Client: How does an antibody grip a surface that mixes greasy side chains, charges and exposed loop backbone? My target is a Bacillales acylphosphatase.

Target: MNKRHHLIVEGKVQGVGFRYFTQEQAQHYGLAGWVRNLPDGTVELEAEGDDQQFDAFLEAIKTKNRFAKVEHIQHQIRDARNEEEGFTVKH

Starting Fv: VH: EVQLVQSGAEVKKPGESLKISCKGSGYTSTNVFIGWVRQMPGKGLEWMGIIFLGDLDTRYSPSFQGQVTISADKSITTAYLQWSSLKASDTAMYYCARISGDLGEPEPLLWGQGTLVTVSS VL: DIVMTQTPLSSPVTLGQPASISCRSSQSLLNSIGIYGLSWLQQRPGQPPRLLIYEATNRASGVPDRFSGSGAGTDFTLKISRVEAEDVGVYYCMQDLEVLFTFGGGTKVEIK

Structure prediction before any mutation:
């Protein structure tokens, strides 16, 4: 039931509050993991938790940040790690 | 209720430094930007730059890059606009604005009362 | 930068008559979920700016219904159905689609 999702988020997603919005949404939906900016202008994240909660989280980060423009998401499913208690912004 | 209160009017001489403030209250979200806007006497509005309160990341409009410093202290919900060496051409009214990063906010843009800065010999 | 072009520069209006202000952007202001990043501001003499209209058509809290916004794509209009003395001031359009906002040049509304 718990899965770990690895995402690379492409678009206008850096410098628009996207990482902190992502953390807020992950906390709201009870997901564990992390988010960070990559040097190529994309945002990388891993989110682990219930599938239904992840689906809602994914929809929120695609559509609910005012200044972000999510153009494409690379998505891979991985085995759950059960290593995090919360969701953090990496620098 | 979200409110922005700016520091008082300033009268300065060319070459002096200055830091003016914009204190917010009533914030309910961490997805908030503070912007600074200049209005030269008799002129229109121009965006100077913006700071995200979550990580203090700043962006400057091209004509203001390197001319001013925007910063914030999120522990007291205060943003700052700073000059290291004022010029007479910096004489203007300066407004701060609170900008919501969340879609559907009923108050997406709120304005401070303004800070008049006068720079003269 | 997104350039905002505003016309007219000045709009002298007889009290009680309509006024119309146009704003054109250098690119579409439609975001990825169908919302326009276009706001209208009012600045009365000696006052800070005030938000009138956001998302092209939504009146901000406390704004009288004689103010209306319309438009799509790159062309937007602010209308005042019956100008009152308190409506004297400068009106700005502003794109707020992207983080570095830009203003139109302003339109001065005055009673003739």
């Amino acid at each position: 039931m718990n899965k770990r999702h690895h995402l690379i988020v492409e678009g206008k997603v850096q410098g628009v509050g996207f990482r902190y919005f992502t953390q807020e949404q992950a906390q709201h939906y009870g997901l564990a993991g992390w988010v960070r900016n990559l040097p190529d202008g994309t945002v990388e994240l891993e989110a682990e938790g219930d599938d239904q909660q992840f689906d809602a989280f994914l929809e929120a980060i695609k559509t609910k940040n005012r200044f972000a423009k999510v153009e494409h998401i690379q998505h891979q499913i991985r085995d759950a790690r059960n290593e995090e208690e919360g969701f953090t912004v990496k620098h | 209720e979200v409110q922005l209160v700016q520091s008082g009017a300033e009268v300065k001489k060319p070459g002096e430094s200055l830091k003016i403030s914009c204190k917010g209250s009533g914030y309910t979200s961490t997805n908030v930007f503070i912007g600074w806007v200049r209005q030269m006497p008799g002129k229109g509005l121009e965006w100077m730059g913006i700071i995200f309160l979550g990580d203090l990341d700043t962006r400057y409009s091209p004509s203001f890059q390197g001319q001013v410093t925007i910063s914030a202290d999120k522990s007291i919900t205060t943003a700052y606009l700073q000059w290291s060496s004022l010029k007479a051409s910096d004489t203007a009214m300066y407004y701060c604005a609170r900008i919501s990063g969340d879609l559907g906010e009923p108050e997406p843009l709120l304005w401070g009362q303004g800070t008049l800065v006068t720079v003269s010999s | 930068d997104i350039v905002m072009t505003q016309t007219p520069l000045s709009s002298p209006v007889t009290l009680g008559q309509p006024a119309s202000i146009s704003c054109r952007s250098s690119q579409s202001l439609l975001n990825s979920i169908g919302i326009y990043g276009l706001s209208w501001l009012q600045q009365r003499p000696g006052q800070p700016p005030r938000l009138l209209i956001y998302e092209a058509t939504n009146r901000a809290s406390g704004v009288p219904d004689r103010f209306s916004g319309s438009g799509a794509g790159t062309d937007f209009t602010l209308k005042i159905s019956r100008v009152e003395a308190e409506d004297v001031g400068v009106y700005y359009c502003m794109q707020d689609l992207e983080v570095l906002f830009t203003f139109g040049g302003g339109t001065k509304v005055e009673i003739k």

Consultant: It needs to cover the nonpolar groups while finding partners for polar ones that lose their water. All structures and binding effects here are computed, not measured, and may be mistaken. H: and L: mark the antibody's heavy and light chains, each numbered sequentially; unprefixed residues are the target's.

Client: What would you expect from asparagine in place of H:Ser100, glutamate in place of H:Asp102 and lysine in place of L:Ile33?

Consultant: Expect roughly unchanged binding. The asparagine preserves a backbone hydrogen bond to Arg66, the glutamate trades a like-charge neighbour, Glu24, for contact with Phe21, and the lysine adds hydrogen bonds to the Asn65 and Ala68 backbone. These bring no clear gain, so the start remains the working design.

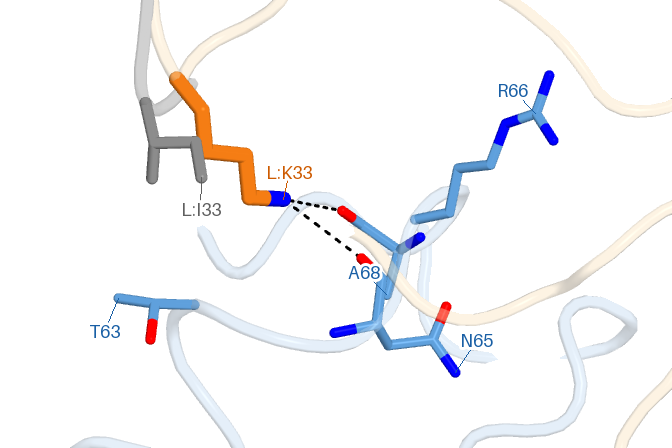
Lysine in place of L:Ile33 near Thr63, Asn65 and Ala68, with the old side chain gray, the new orange and target residues blue. Dashes in these pictures mark polar contacts in a single prediction; the discussion ignores those that don't recur across predictions.

Client: Tryptophan in place of H:Ile99: keep or toss?

Consultant: Toss; predicted binding worsens. Isoleucine rests against Phe67. Tryptophan may be too bulky, but it cannot be placed reliably, so that is conjecture.

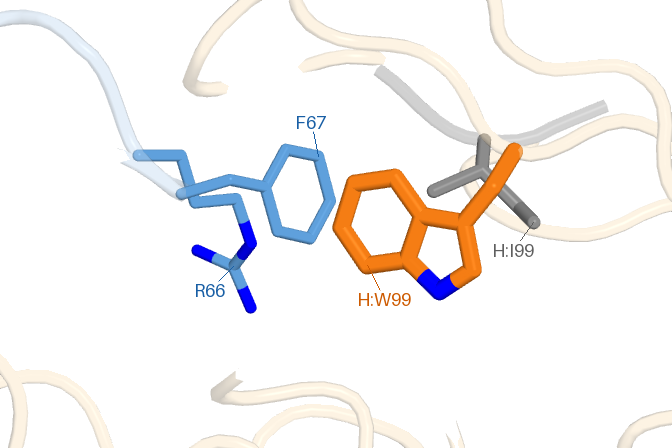
Tryptophan in place of H:Ile99, with Arg66 and Phe67.

Client: Does isoleucine in place of H:Ser100 reduce affinity?

Consultant: No, predicted affinity seems to increase, and this becomes the working design. Serine's backbone bond to Arg66 gives way to a mere brush with Phe67. The benefit may be indirect: H:Ser29 and H:Asn31 gain hydrogen bonds to Glu24, and H:Asn31 meets Tyr20.

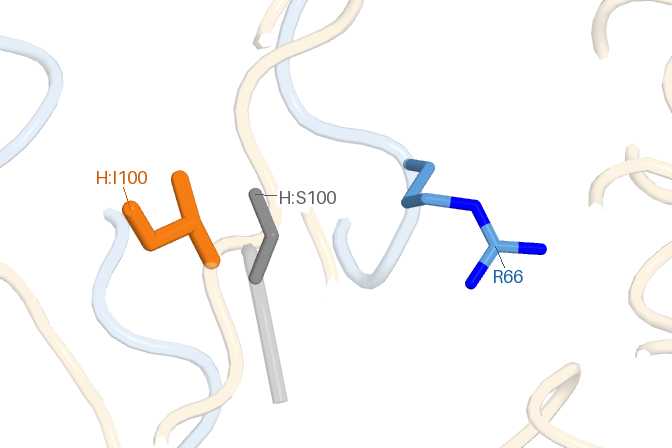
Isoleucine in place of H:Ser100, with Arg66.

Client: Give me the expected outcome for threonine in place of H:Gly101, with methionines in place of L:Glu98 and L:Val99.

Consultant: Binding is likely impaired. Threonine keeps the backbone bond to Arg66 and reaches Phe67, while the methionines make much the same contacts as their predecessors. However, H:Phe33 loses Phe67, and L:Asp96 loses a backbone bond to Arg66. No single substitution can be blamed.

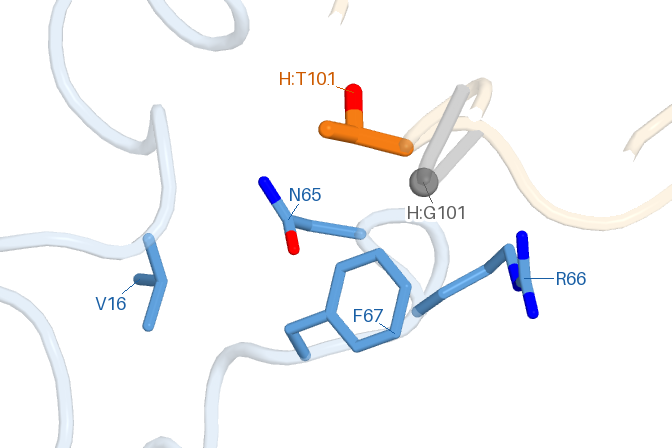
Threonine in place of H:Gly101, with Arg66 and Phe67.

Client: Would tyrosine in place of H:Phe52 compromise the hold on the target?

Consultant: Yes, the predicted hold is far weaker. Phenylalanine lies against Gly17 and Tyr20, where an added hydroxyl might lack room or a partner. The mutant's geometry is too uncertain to tell.

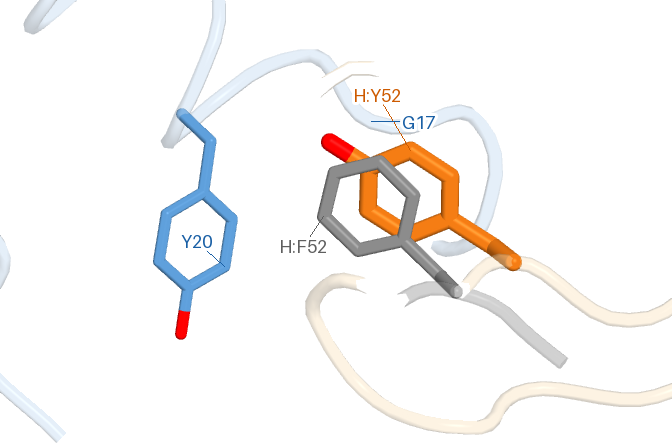
Tyrosine in place of H:Phe52, with Gly17 and Tyr20.

Client: Would valine in place of H:Gly101 disrupt binding?

Consultant: No, modelled binding looks undisturbed. Valine retains the backbone pairing with Arg66 and adds contact with Phe21, Asn65 and Phe67, perhaps offset by L:Asp96 losing its backbone bond to Arg66. Glycine stays.

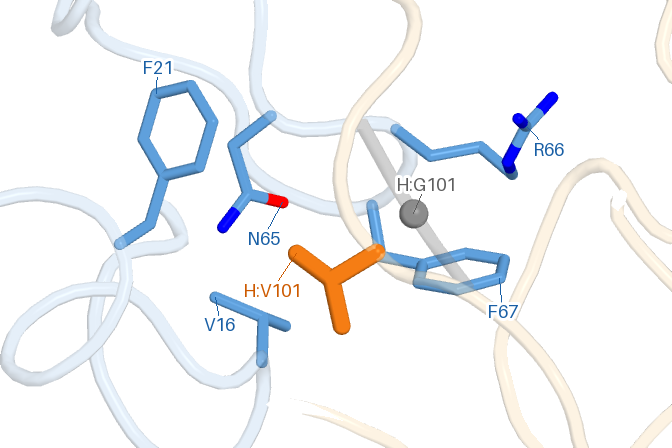
Valine in place of H:Gly101, with Phe21, Asn65, Arg66 and Phe67.

Client: What would you expect from glutamate in place of H:Asp102, alanine in place of H:Glu105 and asparagine in place of L:Ile33?

Consultant: Expect stronger binding, probably; all three enter the working design. Asparagine replaces a nonpolar contact with a hydrogen bond to Thr63's backbone. H:Glu102, like the aspartate, touches Phe21 near Glu24, and neither residue at H:105 steadily contacts the target. The new bond or the reduced negative charge could help, but the effects cannot be separated.

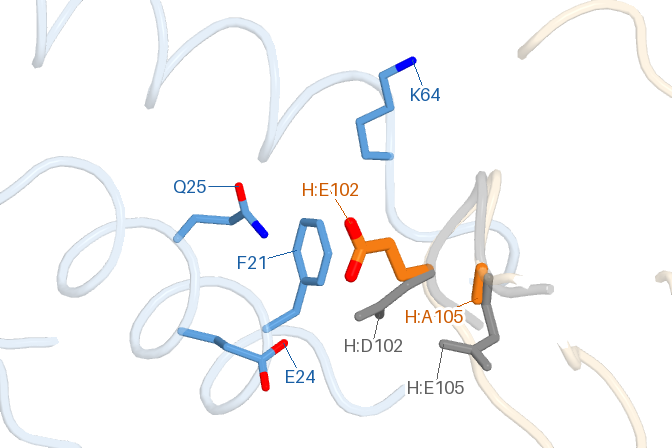
Glutamate in place of H:Asp102 and alanine in place of H:Glu105, with Phe21, Glu24, Gln25 and Lys64.

Client: Leucine in place of H:Gly101: keep or toss?

Consultant: Either; predicted binding is about the same, so glycine remains. Leucine keeps the backbone bond and reaches Gly17, Phe21, Asn65 and Phe67. Elsewhere, L:Glu98 gains a salt bridge to Lys12 as L:Asp96 loses one to Arg66. Covering more surface need not pay.

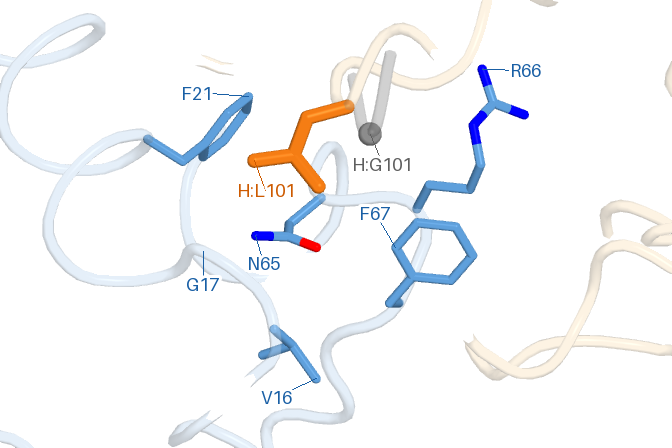
Leucine in place of H:Gly101, with Gly17, Phe21, Asn65 and Phe67.

Client: Does serine in place of H:Phe52 reduce affinity?

Consultant: Yes, computed affinity seems to decrease. Serine only grazes Gly17 and misses Tyr20, while H:Asn31 loses Tyr20 and Glu24. Neighbours pick up contacts with Gly15 and Gly17, apparently too little to replace the ring.

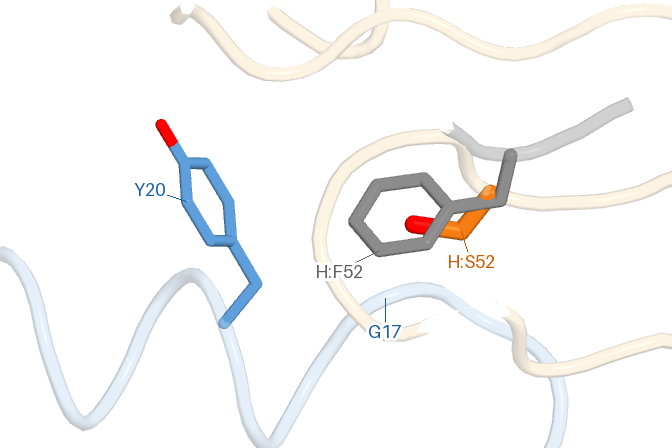
Serine in place of H:Phe52, with Gly17 and Tyr20.

Client: How should tyrosine in place of L:Ser32 compare with the working design?

Consultant: Expect comparable binding, so serine stays. Tyrosine extends the contact from Lys69 to Val70 and Glu71 and hydrogen-bonds to Val70's backbone. The contacts don't explain why this earns nothing.

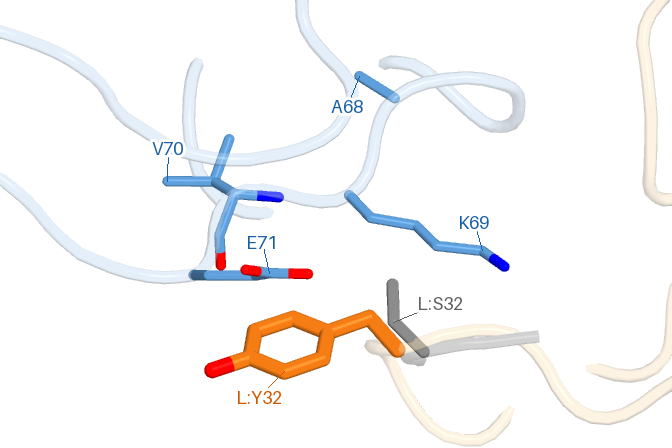
Tyrosine in place of L:Ser32, with Lys69, Val70 and Glu71.

Client: Would proline in place of H:Ile100, arginine in place of H:Glu102 and aspartate in place of L:Asn31 compromise the hold?

Consultant: Yes, severely, by prediction. In the working design H:Ile100 makes a backbone bond to Arg66, which proline loses. Arginine still touches Phe21, aspartate gives up a marginal Arg66 contact, and H:Asn31 leaves Tyr20. Proline's rigid ring may distort the loop, though the charge changes could also matter.

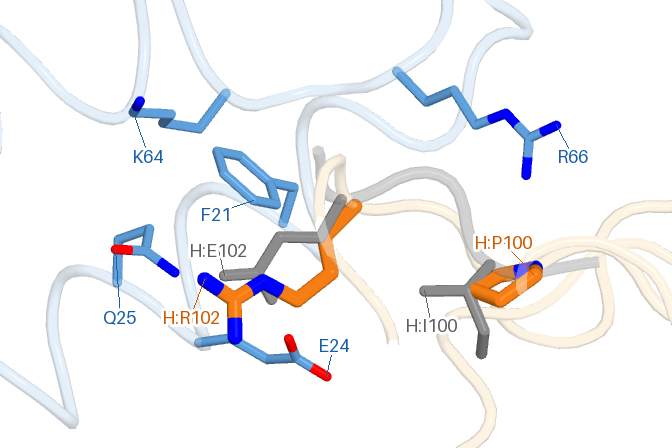
Arginine in place of H:Glu102 and proline in place of H:Ile100, with Phe21, Glu24 and Arg66.

Client: Would leucine in place of H:Pro108 disrupt binding?

Consultant: Yes, modelled binding weakens. Leucine presses against Arg66, which proline only skims, and that arginine switches its salt bridge from L:Asp96 to L:Glu55. The rearrangement may be unfavorable, or the loop may need proline's stiffness here.

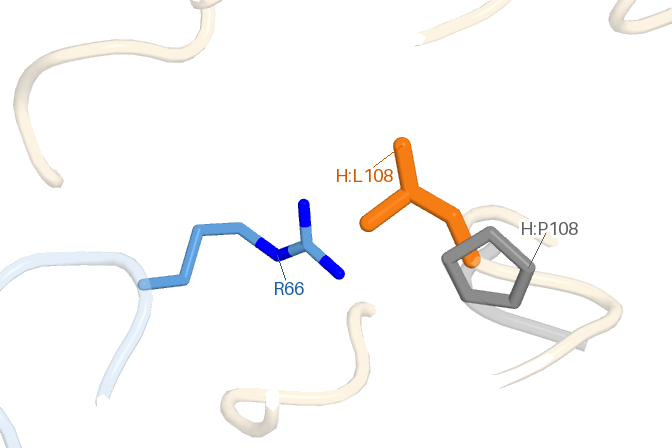
Leucine in place of H:Pro108, with Arg66.

Client: What would you expect from asparagine in place of H:Phe52?

Consultant: Expect much weaker binding. Asparagine keeps Gly17 but loses Tyr20, and H:Asn31 again lets go of Tyr20 and Glu24. A new salt bridge from H:Asp57 to Arg19 apparently cannot make up for the missing aromatic contact.

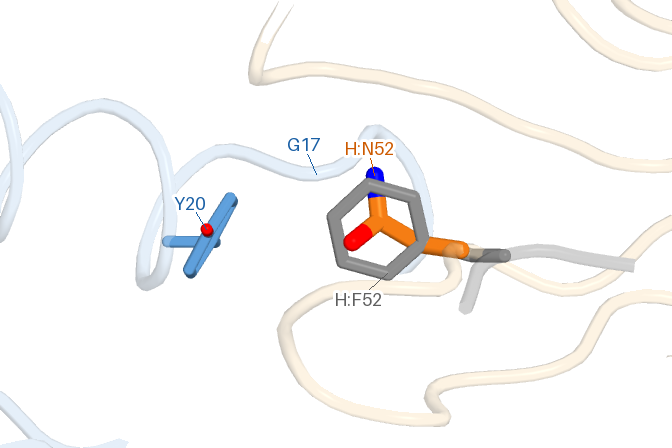
Asparagine in place of H:Phe52, with Gly17 and Tyr20.

Client: Valine in place of H:Phe33, asparagine in place of H:Gly54 and tryptophan in place of H:Ile100: keep or toss?

Consultant: Toss; predicted binding falls sharply. Valine holds Phe67 but loses Val16, and H:Phe52 shifts from Gly17 toward Val16 and Phe67. Asparagine bonds to Gly17's backbone, and tryptophan retains the backbone bond to Arg66. The lost ring is a plausible cause, but this mutant doesn't isolate it.

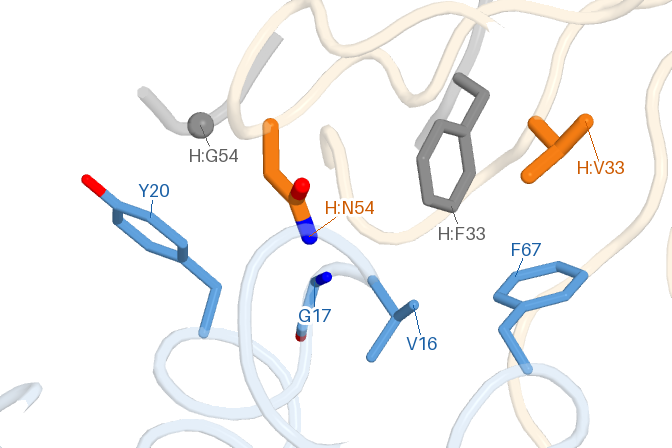
Valine in place of H:Phe33 and asparagine in place of H:Gly54, with Val16, Gly17, Tyr20 and Phe67.

Client: Does methionine in place of L:Val99, on its own, reduce affinity?

Consultant: No, computed affinity seems to increase, and the working design takes it. Valine touches only Phe67; the longer, flexible methionine also reaches Val16. That fuller nonpolar cover may outweigh losing the salt bridge from L:Asp96 to Arg66 and H:Gly54's backbone bond to Tyr20. Its earlier appearance in a poorer triple mutant shows how context can hide a useful substitution.

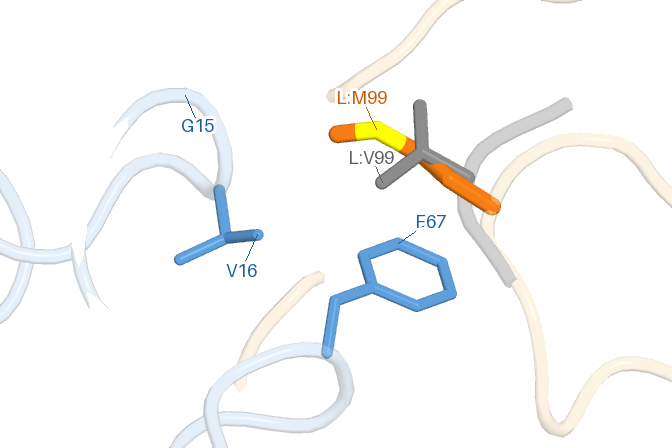
Methionine in place of L:Val99, with Val16 and Phe67.

Client: Give me the expected outcome for leucine in place of H:Asn31.

Consultant: Likely comparable to the working design, which keeps asparagine. Leucine exchanges the Tyr20 contact and Glu24 hydrogen bond for contacts with Gly17, Phe21 and Asn65, seemingly an even trade.

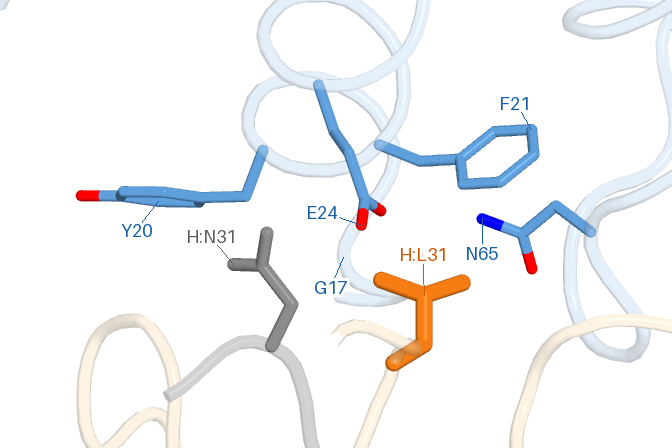
Leucine in place of H:Asn31, with Gly17, Tyr20, Phe21, Glu24 and Asn65.

Client: Would alanine in place of H:Phe33 compromise the hold?

Consultant: Yes, the predicted loss is large. Alanine still meets Phe67 but no longer Val16. H:Phe52 abandons Gly17 and Tyr20 for Val16 and Phe67, as though filling the vacancy, so removing one ring seems to disturb two patches.

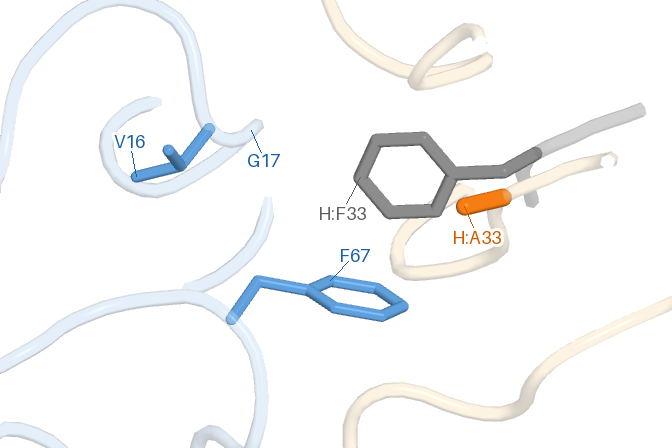
Alanine in place of H:Phe33, with Val16, Gly17 and Phe67.

Client: Which design comes out best overall?

Consultant: The one carrying H:Ile100, H:Glu102, H:Ala105, L:Asn33 and L:Met99. It is predicted to bind far better than the start, with a confidently modelled interface.

Its sequence: VH: EVQLVQSGAEVKKPGESLKISCKGSGYTSTNVFIGWVRQMPGKGLEWMGIIFLGDLDTRYSPSFQGQVTISADKSITTAYLQWSSLKASDTAMYYCARIIGELGAPEPLLWGQGTLVTVSS VL: DIVMTQTPLSSPVTLGQPASISCRSSQSLLNSNGIYGLSWLQQRPGQPPRLLIYEATNRASGVPDRFSGSGAGTDFTLKISRVEAEDVGVYYCMQDLEMLFTFGGGTKVEIK

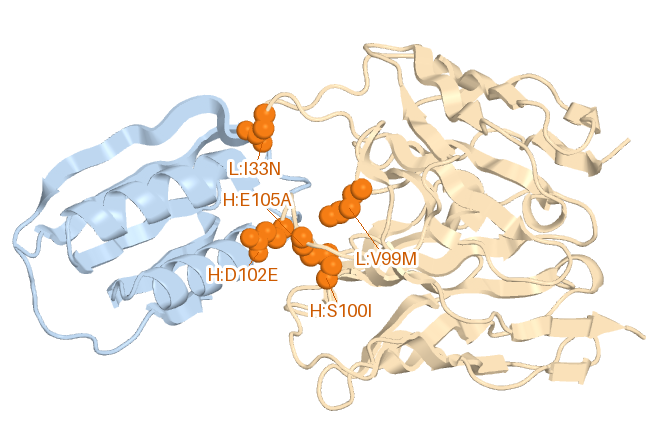
The whole final complex, target pale blue and binder pale orange, with side chains that differ from the start as orange spheres.

Client: So what does this target want from a binder?

Consultant: The predictions favor nonpolar cover for Val16 and Phe67: phenylalanine at H:33 and methionine at L:99, joined over Phe67 by L:Phe101. They also favor phenylalanine at H:52, against Gly17 and Tyr20, and isoleucine over serine at H:100.

Around that core, the favored design bonds to Arg66 and Lys64 through the backbone of H:100, H:101 and H:103. H:Asp55 pairs with Arg19, H:Ser29 and H:Asn31 with Glu24, and L:Asn33 with Thr63's backbone.

The predictions argue against shrinking either heavy-chain phenylalanine, adding a hydroxyl at H:52, or placing tryptophan at H:99 or leucine at H:108. Extra contact from H:31, H:101 or L:32 can be tolerated, but brings no clear predicted gain.